How can a small helical protein cover a surface where oily side chains lie among charges and exposed backbone, mostly on loops? It must bury the greasy parts without stranding polar groups that would otherwise bond to water. This site on a PKD domain-containing protein from Tessaracoccus poses that problem for a 65-residue minibinder.

Target sequence: MARRLLASIEFQSPEMGMFPKGDSLQHMGLVGWNMWLWAAPSSQLQWGPVTDSISESGITVTLTAEVDSMEWDMGDGTTISCGKGRAWSQQVTGGRNVPSPECGHVYSGDGRYTVTATSNWDVEWSGGGQSGSLPFTLSRDAAVVVGEMQSVNR

Starting binder: RSKLMKDMDKYQPEFFKDMAEKYGDPDPDPSFKDHIQFMYDKGRITEEEYKEYMKIYNKYVKKFQ

Structure prediction before any mutation:
């Protein structure tokens, strides 16, 4: 019953927040620059908490699902474990290039990287005198272009 | 750190404030080209620096095409 209930819920990955975005040649990331990472969920199906129930033959199973962490594979050999992170904003940073207080990365080489964000869902259920855990993961990715800005004239 | 990186770091707060007012968006998504152009238009870099910085930008546009 719990596995069927879980399978009936259409969990989704949240939007990947990144600043600089690195998603085009005009908005490329920079070697040595502080990149901010965050999850931008637009619904509870993307981060939780989600609570749902199913009843059969007088037995009710209730489940609660919530993301407990997000793992970022930066495509350069670095993996970072974070919570939601914090969105970069002019208000928070004053427009400055500063490290993220919650989830950040600095690329050391120019190139094209695939960044993969994996949400780790914690799922607990109970019912019919039983309880258990059904954790799972969801992933999505984004391409990031990173340039190295060197001046040959000081 | 290159001079370009130092200039961008120094003037980024002013640039983002200008862009936020211009577009009515507190968190604009400006391009590198816009940043270099802003610094030149505000007299923060010389014409020679502008040309050099644009050359660096165009090099990476070509590299990643």
């Amino acid at each position: 019953m719990a596995r069927r209930l879980l399978a009936s819920i259409e969990f989704q990955s949240p939007e990947m927040g990144m600043f600089p975005k690195g998603d085009s040649l005009q908005h490329m990331g920079l070697v040595g620059w502080n990149m901010w990472l965050w999850a931008a969920p637009s619904s509870q199906l993307q981060w939780g908490p989600v609570t749902d129930s199913i009843s059969e033959s007088g037995i009710t199973v209730t489940l609660t699902a919530e993301v407990d962490s997000m793992e970022w594979d930066m495509g350069d050999g670095t993996t970072i474990s974070c919570g939601k992170g914090r969105a970069w904003s002019q208000q928070v940073t004053g427009g400055r290039n500063v490290p993220s207080p919650e989830c950040g990365h600095v690329y050391s080489g120019d190139g094209r990287y695939t960044v993969t964000a994996t949400s780790n869902w914690d799922v607990e259920w109970s019912g019919g005198g039983q309880s258990g855990s059904l954790p799972f993961t969801l992933s999505r990715d984004a391409a990031v272009v990173v340039g190295e800005m060197q001046s040959v004239n000081r | 750190r290159s001079k370009l990186m130092k200039d961008m770091d120094k003037y980024q707060p002013e640039f983002f404030k200008d862009m936020a007012e211009k577009y009515g968006d507190p968190d604009p998504d400006p391009s590198f080209k816009d940043h270099i152009q802003f610094m030149y238009d505000k007299g923060r870099i010389t014409e020679e620096e502008y040309k050099e910085y644009m050359k660096i930008y165009n090099k990476y546009v070509k590299k990643f095409q």

All structures and binding effects here are computed, not measured, and may be mistaken. Each design makes substitutions in the running best, initially the starting binder. Residues belong to the binder unless marked as the target's.

## Design 1: position 64

Phe64, in helix 3, lies against target Leu25, Gly111, Arg112, Val145 and Val146. Is p.Phe64Val likely to harm binding?

Yes, it is predicted to be harmful, and no reliable pose emerges. Valine may be too short for this patch, and its branching suits helices poorly.

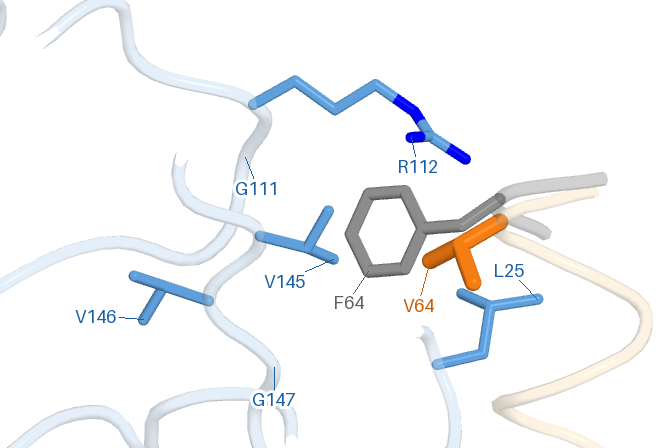
The p.Phe64Val site, with the old side chain gray, the new one orange, and target residues including Leu25 and Val145 blue. The close-ups each come from a single predicted structure, whose polar contacts are dashed; the text counts only contacts that most of the models share.

## Design 2: position 60

Tyr60, in helix 3, touches target Met28, Gly147 and Met149 and hydrogen-bonds to target Asp110 and the Glu148 backbone. How should p.Tyr60His rank against the running best?

About level in predicted binding, so tyrosine stays. Histidine loses target Met28 and Asp110 but keeps the other contacts, which may be the more important ones.

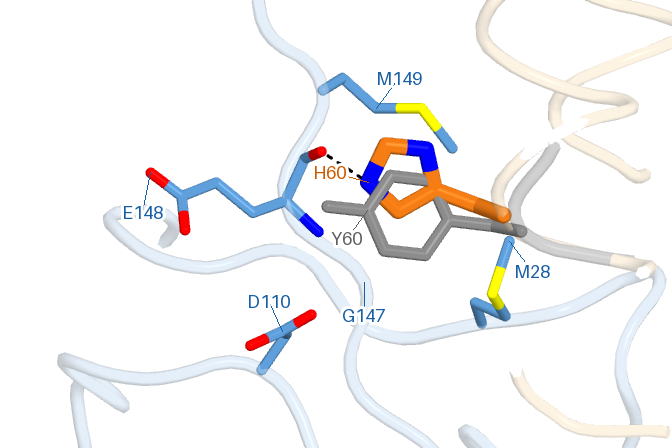
The p.Tyr60His site beside target Asp110, Glu148 and Met149.

## Design 3: positions 16, 32 and 64

Phe16 in helix 1 meets target Phe19 and Trp88, Phe32 in helix 2 meets target Gln26, Leu30 and Met149, and Phe64 covers the patch around target Val145. Good or bad for binding: p.Phe16Tyr, p.Phe32Val and p.Phe64Leu together?

Good, by prediction, and this becomes the running best. Tyr16 adds target Gly95, Val32 makes only glancing contact, and Leu64 gains target Met28 while losing target Val146. Pro30 now reaches target Phe19 and Pro20. The binder may settle differently, but no single substitution can take the credit.

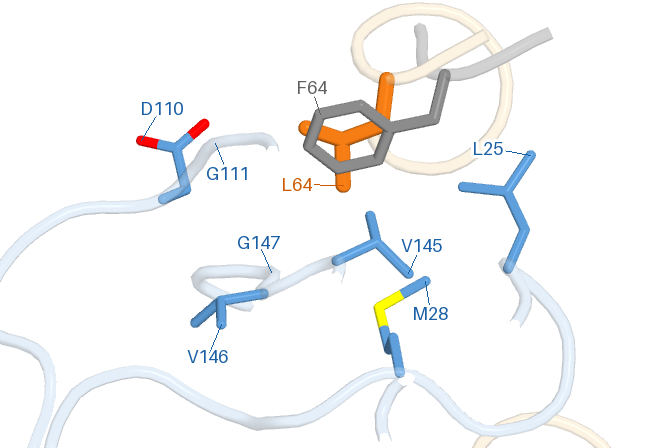
The p.Phe64Leu site beside target Leu25, Met28 and Val145.

## Design 4: position 30

Pro30, in the loop after helix 1, rests on target Phe19 and Pro20. Does p.Pro30Phe leave binding unchanged?

No, predicted binding rises greatly, and the substitution is kept. Phe30 retains both contacts, adds target Leu30 and Trp33, and hydrogen-bonds through its backbone to target His27. The ring probably fills hydrophobic space beyond proline's reach.

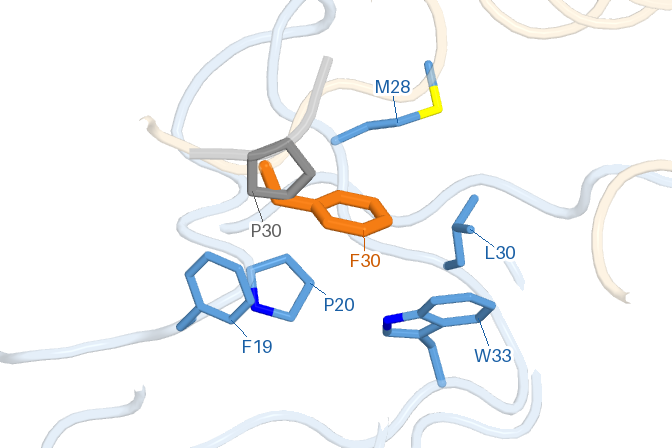
The p.Pro30Phe site among target Phe19, Pro20, Leu30 and Trp33.

## Design 5: position 61

Val61, in helix 3, touches target Leu25. Is p.Val61Tyr likely to harm binding?

No, it is predicted to be neutral, so valine stays. Tyrosine also reaches target Met28, but extra contact need not bring a gain.

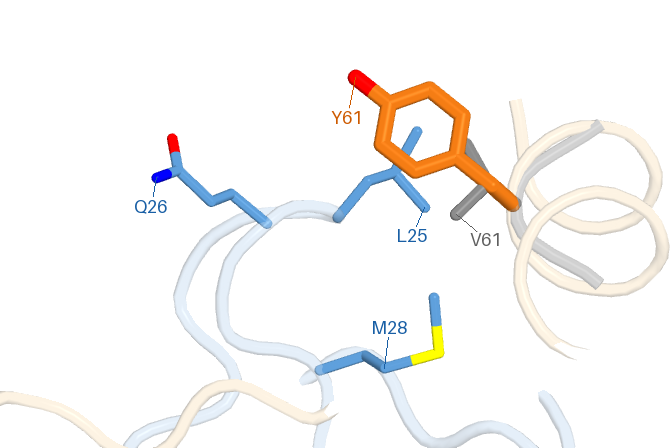
The p.Val61Tyr site near target Leu25 and Met28.

## Design 6: position 27

Loop residue Asp27 touches target Ser89 and hydrogen-bonds to the target's Gln90 backbone. Where should p.Asp27Ser rank?

Level with the running best in modelled binding, and it is not kept. Serine only grazes this loop. The lost bond may be worth little because water can replace it.

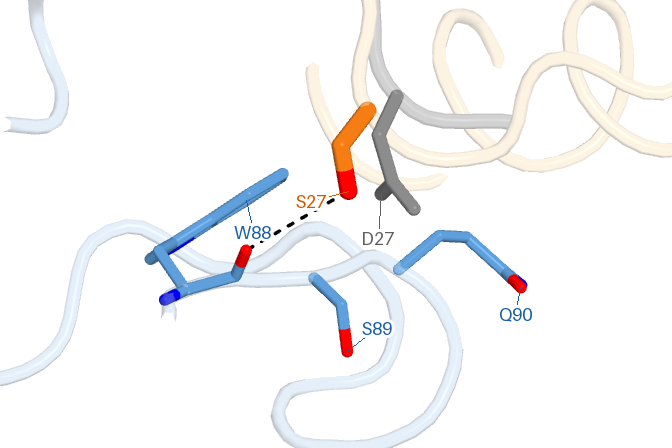
The p.Asp27Ser site near target Trp88, Ser89 and Gln90.

## Design 7: position 12

Gln12, in helix 1, hydrogen-bonds to the target's Gly95 backbone. Good or bad for binding: p.Gln12Ala?

Neither, by prediction, so glutamine stays. Alanine scarcely reaches target Gly95. The bond seems dispensable, or alanine's preference for helices offsets its loss.

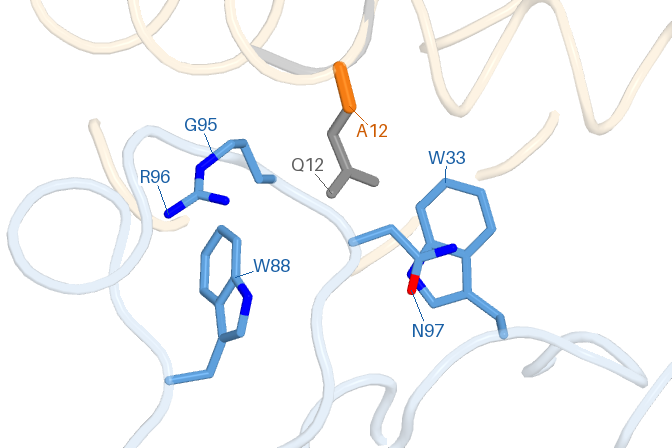
The p.Gln12Ala site near target Trp33 and Gly95.

## Design 8: position 31

Loop residue Ser31 only brushes target Gln26 and His27. Does p.Ser31Leu leave binding unchanged?

No, predicted binding falls sharply. Leucine makes equally faint contact, while Phe30 and Tyr60 lose hydrogen bonds to target His27 and Glu148, respectively. Its bulk may shift the loop that positions Phe30.

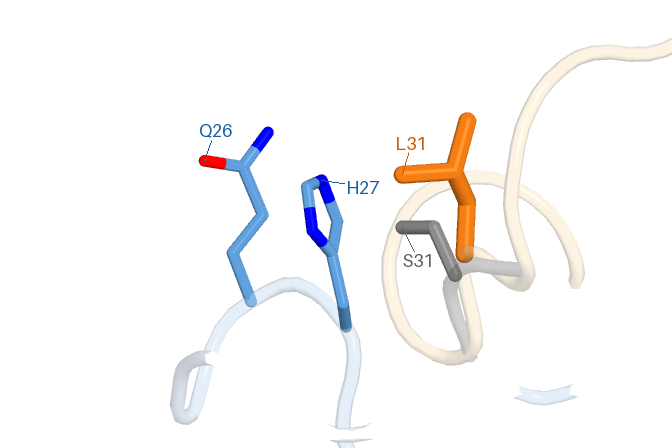
The p.Ser31Leu site beside target Gln26 and His27.

## Design 9: positions 12, 56 and 63

Gln12 bonds to target Gly95. In helix 3, Ile56 touches target Met149, and Lys63 forms a salt bridge with target Asp110. Are p.Gln12Arg, p.Ile56His and p.Lys63Tyr together likely to be harmful?

Yes, the predicted harm is large, and the binder cannot be placed reliably. Losing a charge pair and making a greasy contact polar could both contribute, though their effects cannot be separated from arginine's.

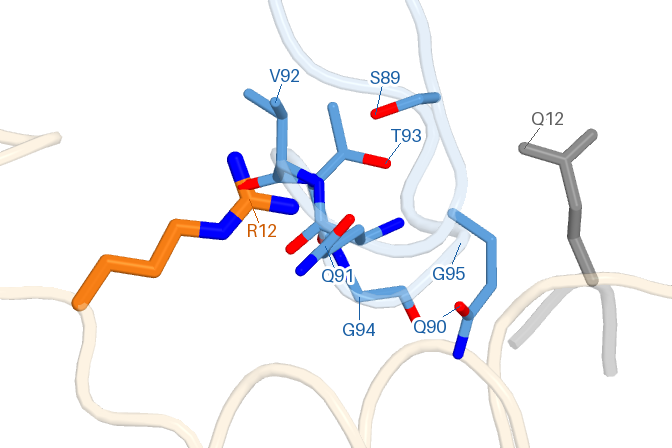
The p.Gln12Arg site, laid onto the earlier design's pose, near target Gln90 and Gly95.

## Design 10: positions 9, 59 and 64

Asp9 in helix 1 touches target Trp33, Lys59 in helix 3 grazes target Val152, and Leu64 meets target Leu25, Met28, Gly111 and Val145. How should a design with p.Asp9Tyr, p.Lys59Arg and p.Leu64Ala rank?

Far below the running best in predicted binding, with an uncertain pose. Alanine may leave the patch underfilled, as suspected for valine, but the other substitutions could share the blame.

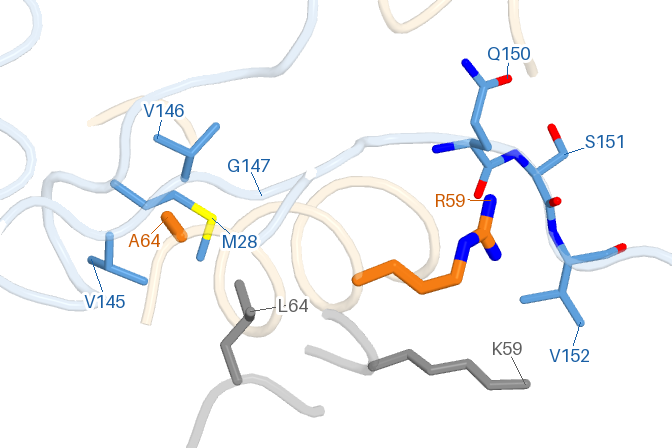
The p.Leu64Ala and p.Lys59Arg sites, laid onto the earlier design's pose, near target Val145 and Val152.

## Design 11: position 12

Gln12 offers a neutral amide to the target's Gly95 backbone. Good or bad for binding: p.Gln12Glu?

Very bad, by prediction, with no dependable pose. Since alanine is tolerated, the likely trouble is negative charge near backbone carbonyls, more than the missing bond.

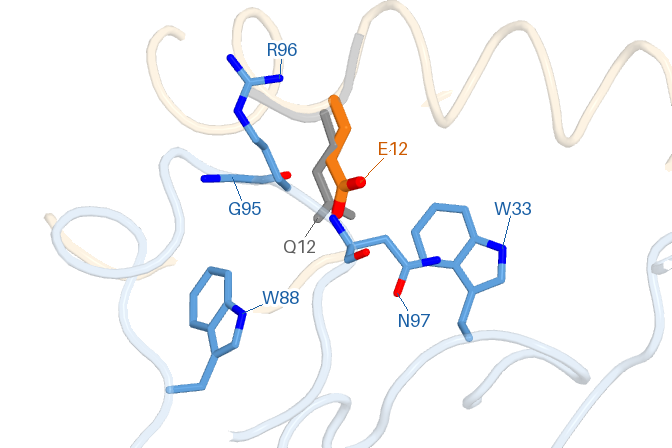
The p.Gln12Glu site near target Trp33 and Gly95.

## Design 12: positions 9, 29 and 64

Asp9 touches target Trp33, loop residue Asp29 touches target His27, and Leu64 sits by target Met28 and Val145. Do p.Asp9Leu, p.Asp29Met and p.Leu64Phe leave binding unchanged?

No, modelled binding goes down. Leu9 adds target Asn97, Met29 adds target Lys21, and Phe64 spreads further but leaves target Met28. Phe30 loses its backbone bond to target His27, which may matter, though no single cause is isolated.

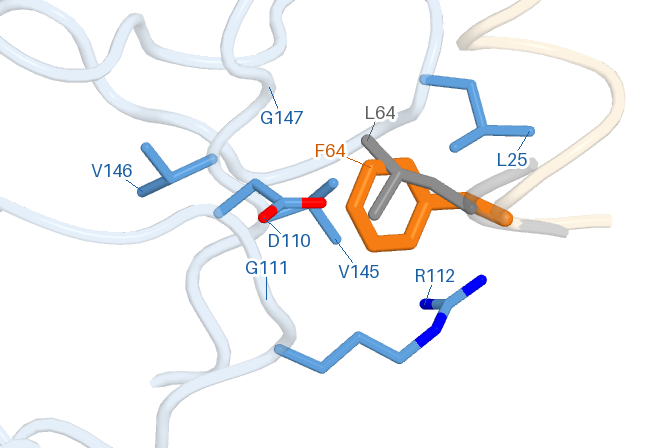
The p.Leu64Phe site beside target Leu25, Arg112 and Val145.

## Design 13: position 13

Pro13, in helix 1, nestles against target Gly95 and Arg96. Is p.Pro13Glu likely to harm binding?

Yes, a large loss is predicted, and the pose is unresolved. Despite the chance of pairing with the target's arginine, proline's compact, rigid shape may matter more.

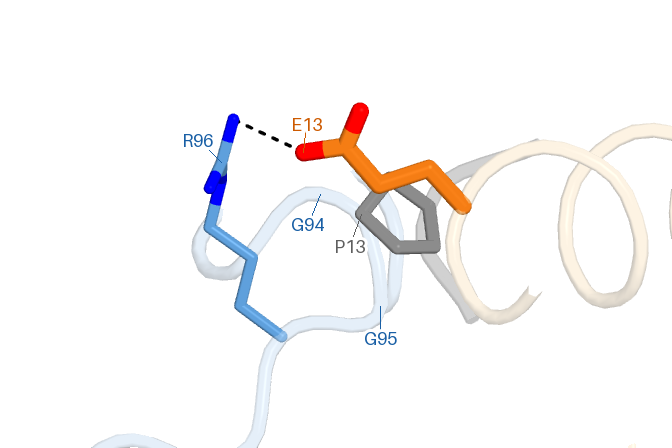
The p.Pro13Glu site beside target Gly95 and Arg96.

## Design 14: positions 12, 16 and 57

Gln12 bonds to target Gly95, Tyr16 contacts target Phe19, Trp88 and Gln90, and Tyr57 in helix 3 skims the area around target Met28. Where should p.Gln12Leu with p.Tyr16Asn and p.Tyr57Lys rank?

Far below the running best in computed binding, without a trustworthy pose. Removing Tyr16's ring from its aromatic neighbours is one plausible cause, untested alone.

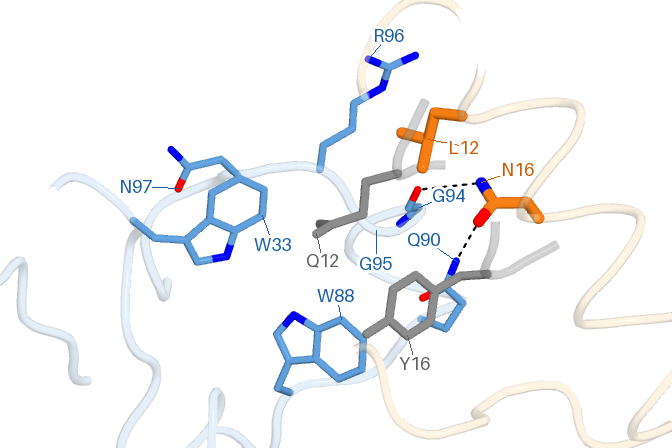
The p.Gln12Leu and p.Tyr16Asn sites near target Trp88 and Gly95.

## Design 15: position 12

Gln12 reaches across to the target's Gly95 backbone. Good or bad for binding: p.Gln12Asp?

Very bad, the prediction says. Aspartate loses that bond and lies against target Trp33. As with glutamate, negative charge appears poorly accommodated.

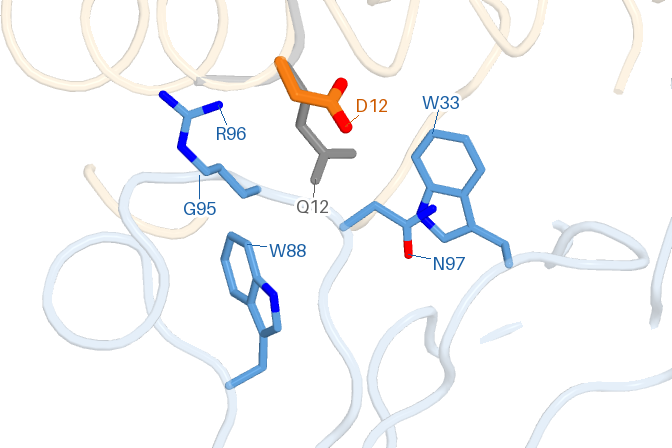
The p.Gln12Asp site near target Trp33 and Gly95.

## Design 16: position 13

Pro13's ring contacts target Gly95 and Arg96. Does p.Pro13Asn leave binding unchanged?

No, predicted binding drops steeply. Asparagine keeps both contacts and bonds to the target's Asn97 backbone, but Met5 and Asp9 leave target Trp33, and Gln12 loses its bond. Proline may set how helix 1 lies against the target.

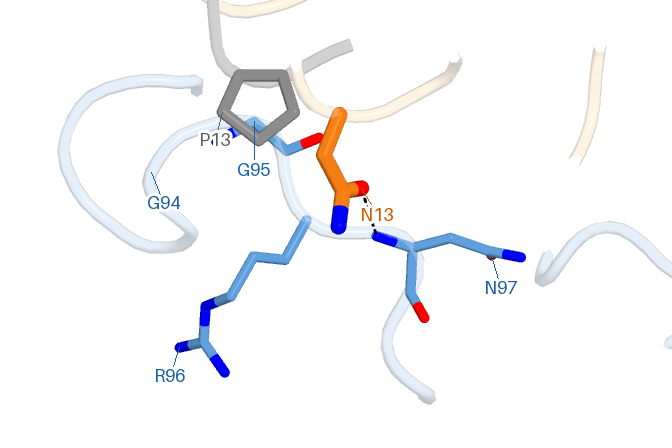
The p.Pro13Asn site beside target Gly95, Arg96 and Asn97.

## Design 17: position 8

Met8, in helix 1, touches target Leu30. Is p.Met8Leu likely to harm binding?

No, it is predicted to help, and this becomes the running best. Leu8 meets target Trp33 while Met5 takes over target Leu30. This packing may outweigh the loss of Tyr60's bond to target Glu148 and Leu64's contact with target Met28.

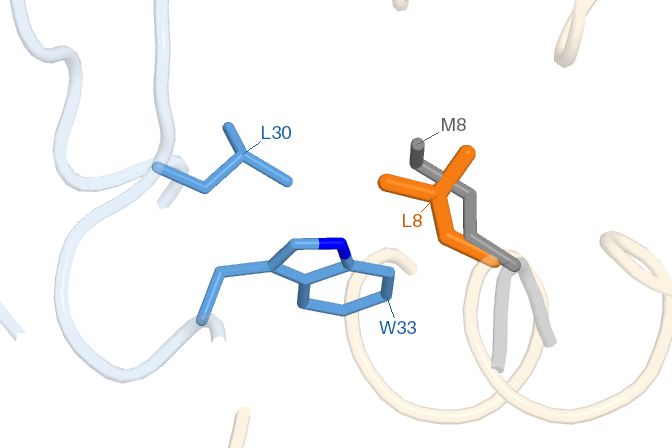
The p.Met8Leu site beside target Leu30 and Trp33.

## Design 18: position 61

Val61 now only skims target Leu25 and Met28. How should p.Val61Met rank?

Far below the running best in predicted binding. Methionine contacts both residues, while Phe30 loses its bond to target His27. Since the larger tyrosine is tolerated in an earlier design, local contacts do not explain the drop.

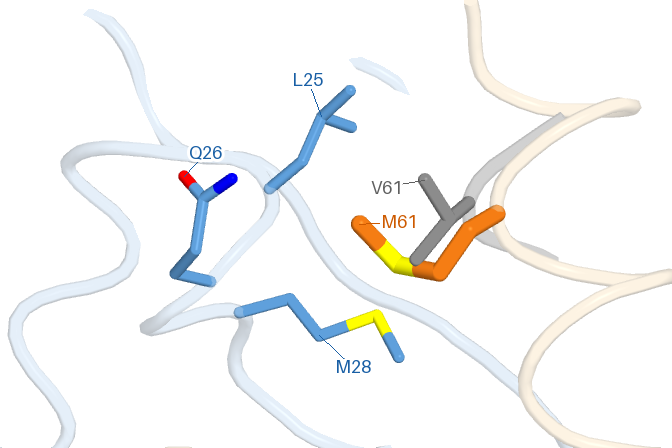
The p.Val61Met site near target Leu25 and Met28.

## What the predictions favor

Design 17 is the overall best, with a confidently modelled interface and predicted binding far above the start. It carries p.Met8Leu, p.Phe16Tyr, p.Pro30Phe, p.Phe32Val and p.Phe64Leu.

Final binder: RSKLMKDLDKYQPEFYKDMAEKYGDPDPDFSVKDHIQFMYDKGRITEEEYKEYMKIYNKYVKKLQ

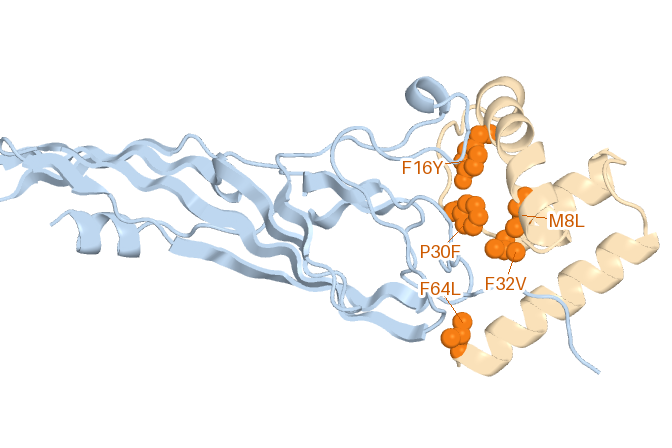
The final complex, with the target pale blue, the binder pale orange, and side chains that differ from the start as orange spheres.

The predictions favor hydrophobic cover for target Phe19, Leu30 and Trp33, supplied by an aromatic ring at binder position 30 and leucine at 8, alongside Met5. They also favor proline at 13 and small, polar serine at 31. Tyr16, Val32 and Leu64 are supported as a group, with Leu64 covering target Gly111 and Val145. Leu4, Ile56 and Tyr60 surround target Met149, and Lys63 pairs with target Asp110, though none is shown to be essential alone.

The predictions argue against acids at 12, glutamate or asparagine at 13, leucine at 31, methionine at 61 and short side chains at 64. Hydrogen bonds from Gln12 and Asp27 each appear expendable, and added contacts seem most useful where they fill the hydrophobic surface around target Trp33.